The surface this binder covers, on a putative acetyltransferase from Pseudomonadota, is a mostly helical patch of nonpolar side chains with acidic residues around it. The binder is an 89-residue miniprotein that meets the patch with its third and fourth helices. All structures here are computed, so every effect on binding is a prediction rather than a measurement.

Target sequence: MTITRLNPAEPAAQILLAGLSMHLADLYGYQVDLARSTQAMQQPNVHFLGVRQDGELVGCGAVKLVEGAEAYGEIKAVFVAEAQRGRGHSRAIMQALEAHLRSVDIQLARLATGTRQPEAVALYVSLGYTPCAPFGGQQADDLTVFMQKPLGDA

Starting binder: MSLIEILEEALRRLEKNEGNKDSIEEIIKQLQYILKQQKKKNSDDNDDDEESFEEMIKYLYKLFKKGRFSPKNLIKFFKFFLRQFRKRR

The two are predicted to dock like this:
């Protein structure tokens, strides 16, 4: 298993982002514009990673660096191909994103995830994330859980 | 025949042949050939979205041949990317 920076526009990455979009549409009924998502992942303050197993891209995740009085990394777009789930890929991606945040002196990780994704919530809890208030101008709703984790020692 | 019409026809053929792997492979190969011929005819600058879609079809077919995609998933992703391509037209 290897984790490296990923070009979000390459075909393998587009397949994962499409899979994520379709998964979210199935769960919540909203549509994600793939071009807009790709452009967001290409922004300079976004660190986009892919996980490879036996040379095949099987998962991805991103973290957006958010400046302000309390700087934080917003973890986004963590997704693993369905056939590859349950093999620790999401955990490895999360740990790599957290390591990146530490490397750029950001001491706080945050994420928003859906209430209909209990496996994702369980993963984040196991990694030390706890519920928090909405951040970045986002609104609370019944379908969203906001979570955060203080990043201390590597 | 417009690019969108070609792609929509390919989708219809794929959906009708979901249960036949050989038919799916033939439909994709014919589509790739048609797309290459249209690219040669158009001396105008190539649309980045059109090239991106062609690369996506090639990659989806590669995954399908490797057994990474069922026929149903191949068709599902093709339909998704065609929908994205339509939005940009």
């Amino acid at each position: 298993m290897t984790i490296t920076r990923l070009n979000p526009a390459e075909p393998a990455a587009q397949i994962l982002l499409a899979g994520l979009s379709m998964h979210l549409a199935d769960l919540y009924g909203y549509q994600v514009d793939l071009a807009r998502s790709t452009q967001a992942m290409q922004q300079p303050n976004v660190h986009f990673l892919g996980v490879r197993q036996d040379g095949e891209l099987v998962g991805c995740g991103a973290v957006k660096l958010v400046e302000g009085a309390e700087a934080y990394g917003e973890i986004k777009a963590v997704f693993v191909a369905e056939a590859q789930r349950g093999r620790g890929h999401s955990r490895a991606i999360m740990q790599a994103l957290e390591a990146h945040l530490r490397s750029v002196d950001i001491q706080l990780a945050r994420l928003a995830t859906g209430t209909r994704q209990p496996e994702a919530v369980a993963l984040y809890v196991s990694l030390g994330y706890t519920p928090c208030a909405p951040f970045g101008g986002q609104q609370a709703d019944d379908l969203t859980v906001f979570m955060q984790k203080p990043l201390g020692d590597a | 025949m417009s690019l969108i019409e070609i792609l929509e026809e390919a989708l219809r053929r794929l959906e009708k042949n979901e249960g036949n792997k050989d038919s799916i492979e033939e439909i994709i190969k014919q589509l790739q050939y048609i797309l290459k011929q249209q690219k040669k005819k158009n001396s105008d600058d190539n649309d980045d979205d059109e090239e991106s879609f062609e690369e996506m079809i090639k990659y989806l077919y590669k995954l399908f041949k490797k057994g990474r995609f069922s026929p149903k998933n191949l068709i599902k992703f093709f339909k998704f990317f065609l929908r994205q391509f339509r939005k940009r037209r």

Each variant is built on the template, meaning the best design so far, and compared with it.

F77R/Q84F is predicted to destabilize the complex greatly. In the template's fourth helix, Phe77 lies against target Ile15, Ala18, Gly19 and Met22, while the binder's Gln84 hydrogen-bonds to the backbone of target Leu34. The variant has no reliable bound structure, but a charge in nonpolar surroundings and a lost hydrogen bond are both plausible costs.

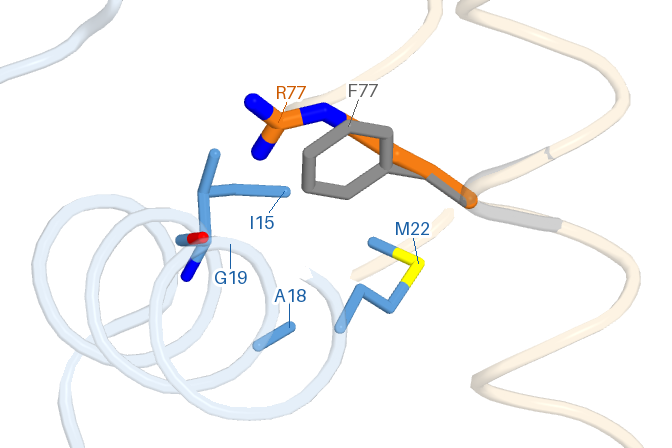
F77R is overlaid on the template pose, with the old side chain gray, the new one orange, and target Ile15, Ala18, Gly19 and Met22 blue. The close-ups each come from a single predicted structure, whose polar contacts are dashed; the text counts only contacts that most of the models share.

Y59M/L63I/F81Y/R88M brings a large predicted destabilization. Binder Tyr59 normally covers target Pro11, Ala12 and Ile15, and binder Phe81 meets target Gln14, Ile15, Ala18 and Leu34; the other two positions only graze the surface. A hydroxyl at 81 may suit its greasy neighbors poorly, though the variant cannot be placed well enough to tell.

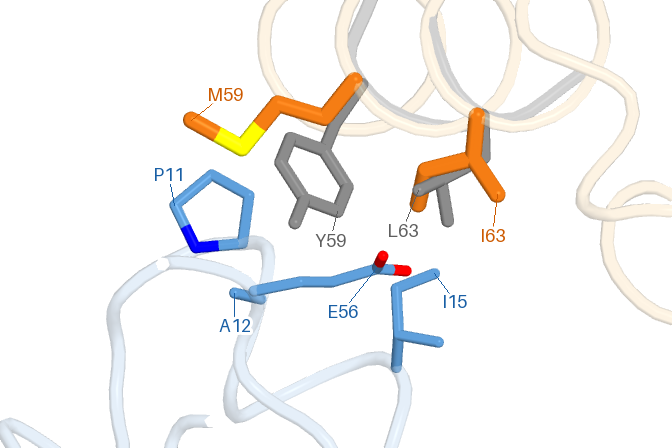
Y59M and L63I are overlaid on the template pose near target Pro11, Ala12, Ile15 and Glu56.

With M56F/F80R, the complex is expected to be far less stable. In the third helix, a rigid ring replaces the flexible methionine beside target Pro11, Gln14 and Ile15. In the fourth, a charge replaces the ring covering target Ala18, Ser21, Met22 and Leu34. Either could explain why no convincing pose emerges.

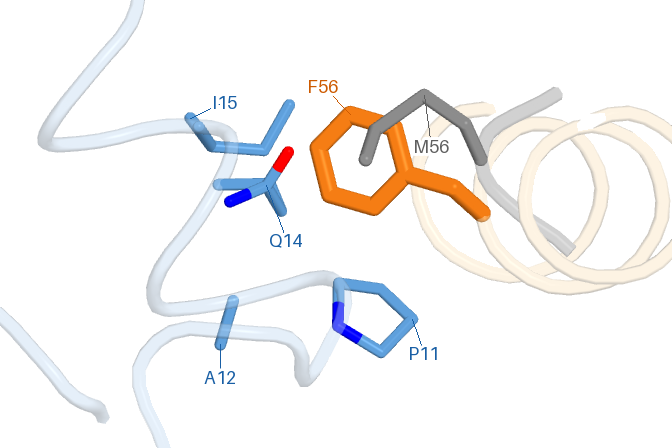
M56F is superimposed on the template beside target Pro11, Ala12, Gln14 and Ile15.

R68P/F69E/F77Y/Q84K is predicted to destabilize the complex severely. Arg68, in the loop between the binder's two contact helices, forms a salt bridge with target Glu56 that proline cannot make. The other changes alter side chains near target Ile15, Met22 and Leu34, and with the new contacts uncertain, none can be singled out.

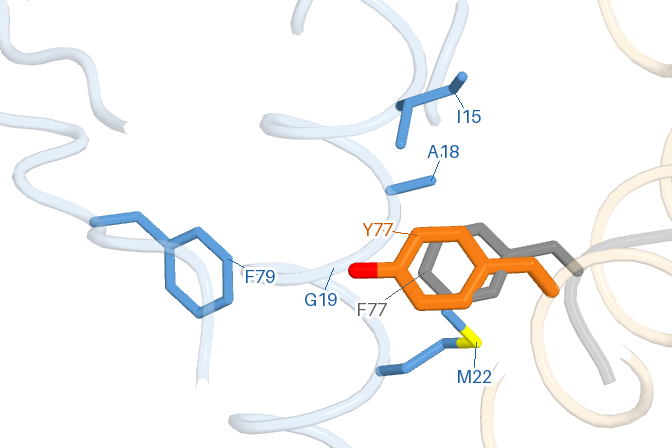
F77Y appears with target Ile15, Ala18, Gly19, Met22 and Phe79.

For L60F/R68A, the prediction is a sharp loss of stability. Binder Leu60 rests on target Ile15, where phenylalanine may be too bulky, and alanine at 68 cannot pair with target Glu56. Both explanations come from the template, as the variant's placement is unresolved.

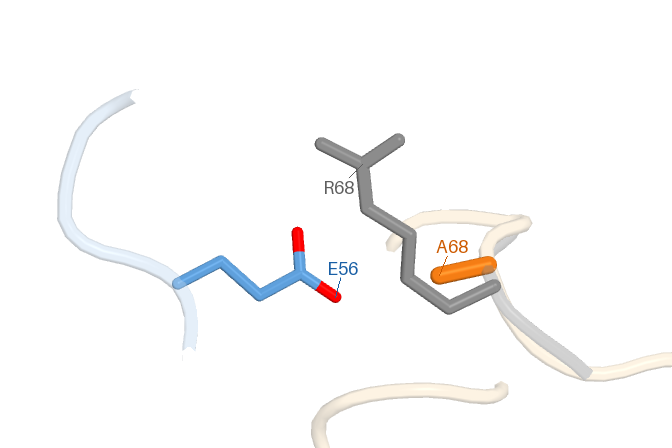
R68A is overlaid on the template pose next to target Glu56.

K76E/F77L/F80L/Q84M strongly destabilizes the modeled complex. The template's Lys76, Phe77 and Phe80 all touch target Met22, and smaller leucines may leave that area poorly covered. Methionine at 84 also gives up the hydrogen bond to target Leu34. No dependable pose shows which loss matters more.

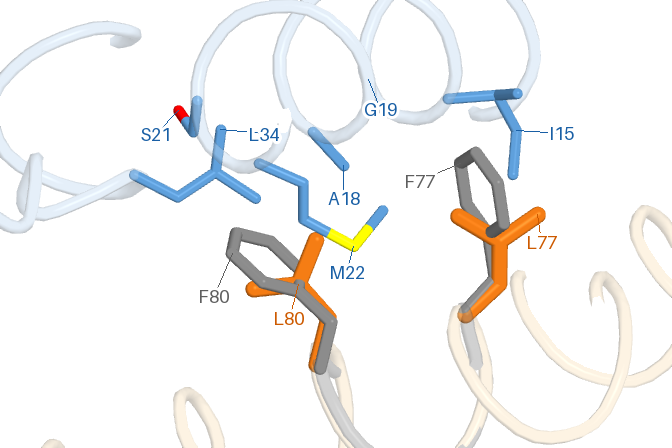
F80L and F77L are laid onto the template pose among target Ile15, Ala18, Gly19, Ser21, Met22 and Leu34.

R68Y/F69L is predicted to leave the complex much less stable. Tyrosine lacks the charge that pairs with target Glu56. Binder Phe69 only brushes target Ile15, although it could help shape its own loop. Where the new side chains settle is unclear.

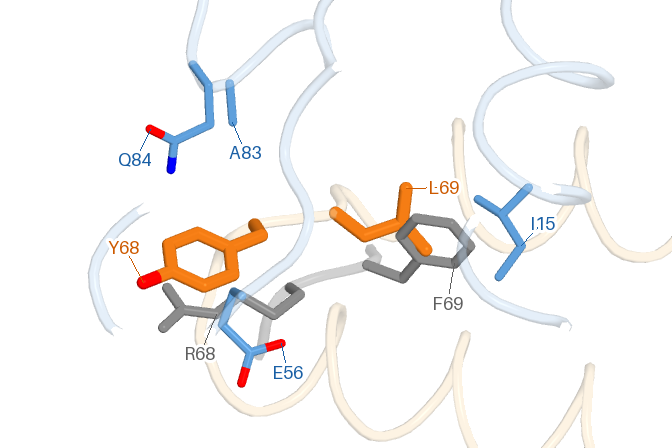
R68Y and F69L are shown with target Ile15, Glu56, Ala83 and Gln84.

L60W/F77Y/F80M/Q84L produces a major computed destabilization. Two side chains facing target Ile15 grow, the ring over target Met22 and Leu34 disappears, and position 84 loses its hydrogen-bonding amide. The pose is uncertain, but the result suggests that hydrophobic character alone does not make a fit.

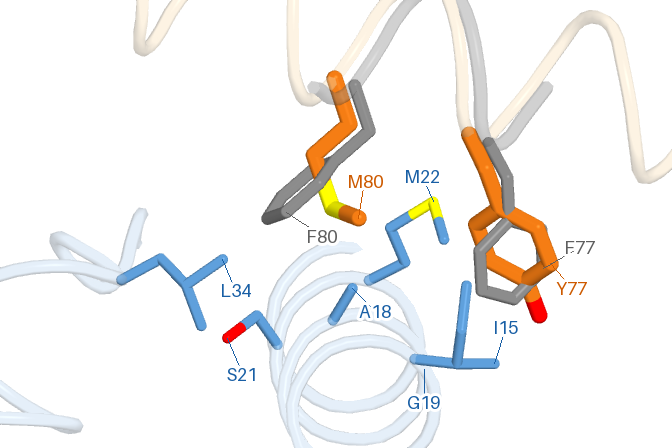
F80M and F77Y are superimposed on the template near target Ile15, Ala18, Gly19, Ser21, Met22 and Leu34.

L60I/F80Q/F81Y/R88L is expected to destabilize the complex heavily. Binder Phe80 and Phe81 share target Ala18 and Leu34, and both replacements bring polar groups that those side chains cannot satisfy. That is a possible cause, though there is no trustworthy pose, and the changes near target Ile15 and Ala35 may contribute.

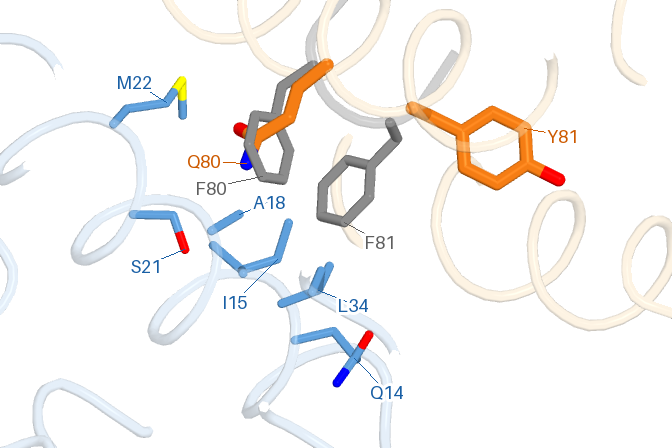
F80Q and F81Y are overlaid on the template pose with target Gln14, Ile15, Ala18, Ser21, Met22 and Leu34.

S52Q/M56I is predicted to stabilize the complex greatly. Ser52, in the binder's third helix, has no lasting target contact, whereas the longer glutamine hydrogen-bonds to the backbone of target Ala9. Isoleucine at 56 keeps methionine's contacts with target Pro11 and Gln14 but leaves Ile15. Farther along, binder Leu63 now settles against target Ile15, and binder Lys66 gains a salt bridge with target Glu56. The helix may be seating better as a whole, though neither change can take sole credit. This variant becomes the template.

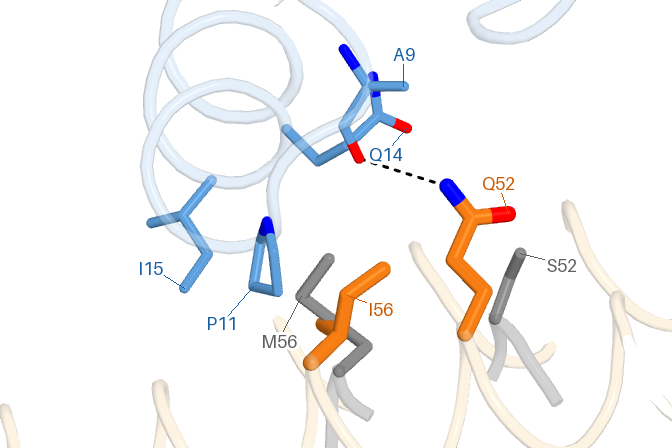
M56I and S52Q appear beside target Ala9, Pro11, Gln14 and Ile15.

R68N/F80K makes the predicted complex far less stable than this new template. Asparagine loses the salt bridge and hardly reaches target Glu56. Lysine at 80 hydrogen-bonds to target Ser21 and still touches Met22, but abandons target Ala18 and Leu34. The new bond apparently cannot repay the combined losses.

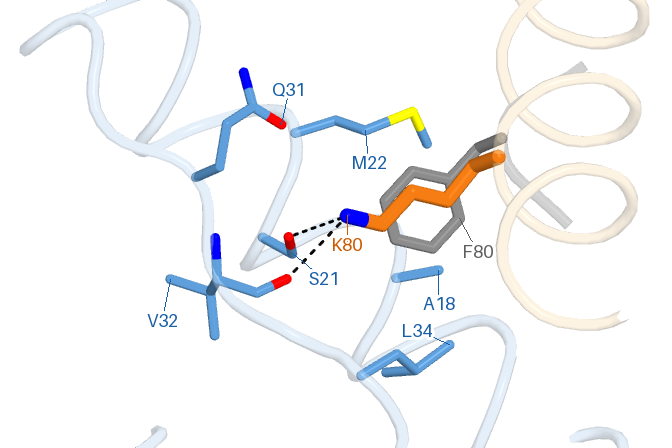
F80K is shown among target Ala18, Ser21, Met22, Gln31, Val32 and Leu34.

Q52E/I56L/F77Y/F81L leaves predicted stability essentially unchanged. The binder's Leu56 and Tyr77 keep their predecessors' contacts, so tyrosine, present in two earlier losing variants, is tolerable at least here. Yet the hydrogen bond to target Ala9 goes, binder Leu81 only skims the surface, and binder Leu63 slips off target Ile15. The contacts do not explain why this costs so little. The template stays as it is.

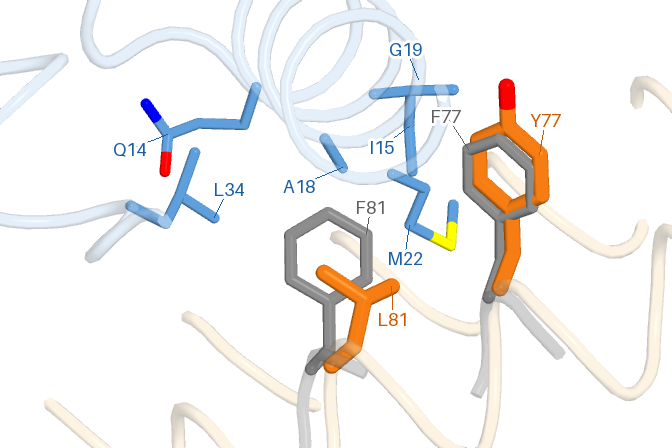
F77Y and F81L appear with target Gln14, Ile15, Ala18, Gly19, Met22 and Leu34.

F69A/F81H is predicted to destabilize the complex markedly. Histidine puts a polar ring where phenylalanine meets target Ile15, Ala18 and Leu34, which may be harder to accommodate than leucine. Alanine at 69 might also loosen the binder's loop. No reliable structure separates these possibilities.

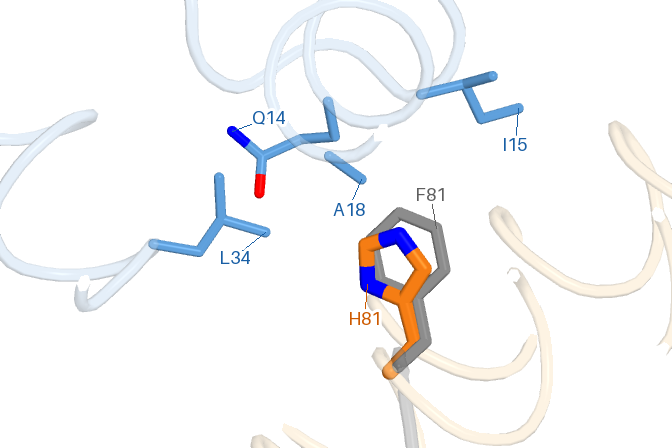
F81H is laid onto the template pose beside target Gln14, Ile15, Ala18 and Leu34.

With K66Y/F80W, computed stability falls steeply. Tyrosine removes the third helix's salt bridge to target Glu56, and tryptophan may be too large for phenylalanine's place by target Met22 and Leu34. The variant's own contacts remain undetermined.

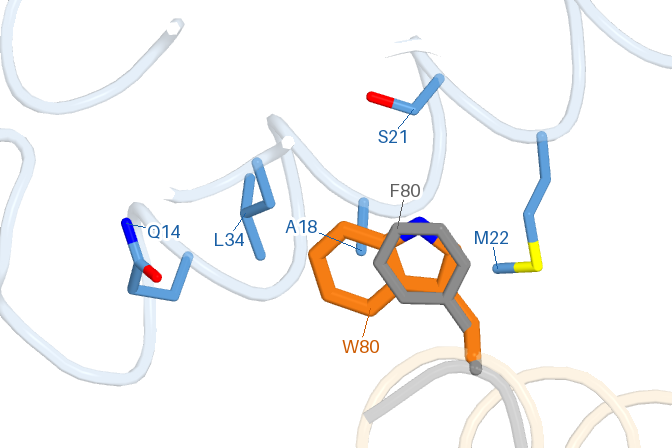
F80W is overlaid on the template pose with target Gln14, Ala18, Ser21, Met22 and Leu34.

K66Y/K76E is expected to destabilize the complex greatly. The template's Lys66 and Lys76 pair with target Glu56 and Asp26, respectively. Neither replacement can keep its bridge, and glutamate may repel the aspartate. No clear pose forms even with every phenylalanine intact, which suggests that charge matching matters too.

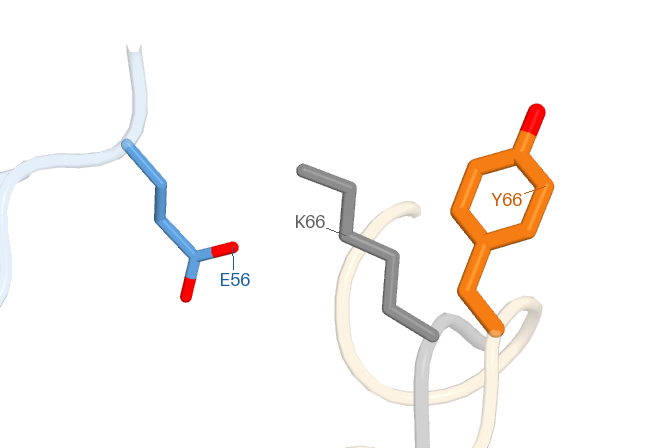
K66Y is superimposed on the template next to target Glu56.

Y59E/K66R/N73Q/K76R is predicted to stabilize the complex. Both arginines preserve the lysines' salt bridges, and the one at 76 still leans on target Met22. Glutamine at 73, in the fourth helix, hydrogen-bonds to target Glu82, which the shorter asparagine scarcely reaches. Glutamate at 59 retains tyrosine's contacts with target Pro11, Ala12 and Ile15, presumably through its nonpolar stem, and binder Arg68 gains contact with target Ala83. The benefit cannot be assigned to one change, and all four are carried forward.

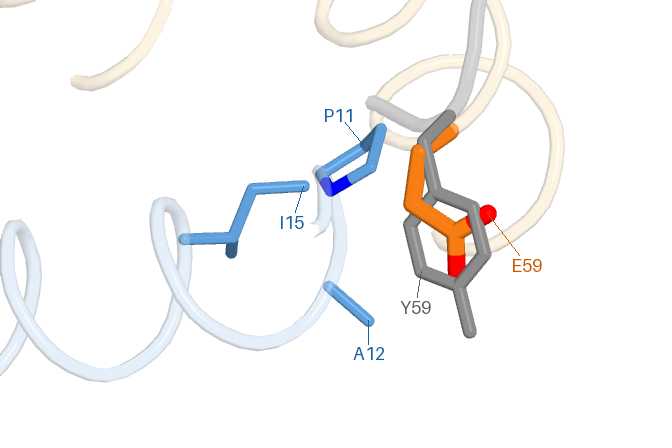
Y59E is shown against target Pro11, Ala12 and Ile15.

The best design overall is therefore S52Q/M56I/Y59E/K66R/N73Q/K76R, predicted to form a far more stable complex than the starting binder.

Final binder: MSLIEILEEALRRLEKNEGNKDSIEEIIKQLQYILKQQKKKNSDDNDDDEEQFEEIIKELYKLFKRGRFSPKQLIRFFKFFLRQFRKRR

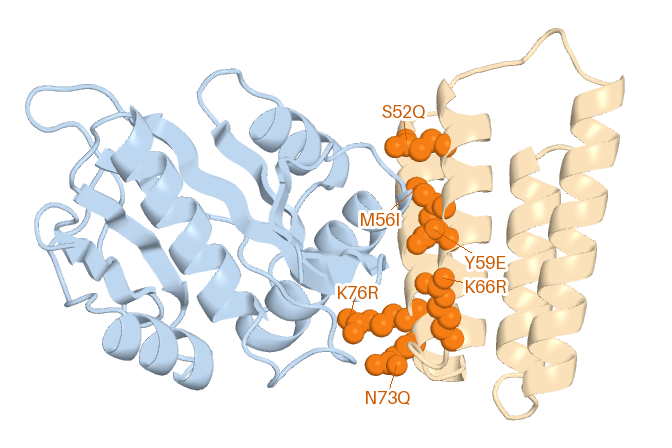
The whole final complex shows the target in pale blue and the binder in pale orange, with side chains that differ from the start as orange spheres.

For this target, the predictions favor a nonpolar center: binder Phe77, Phe80 and Phe81 over target Ile15, Ala18, Met22 and Leu34, supported by leucines at 60 and 63 and an aliphatic side chain at 56. Around it they favor positive charges at binder positions 66 and 68 for target Glu56, and at 76 for target Asp26. Binder glutamines at 52 and 73 reach hydrogen-bond partners, while the one at 84 rests against target Leu34.

Tyrosine at 77 and leucine at 81 are tolerated in one combination, but every variant replacing binder Phe80 fares much worse. Because changes always come in groups, the warnings apply to combinations: the predictions disfavor those that put charged or polar groups at 80 or 81, add bulk at 60, or remove the positive charges facing the target's acidic residues.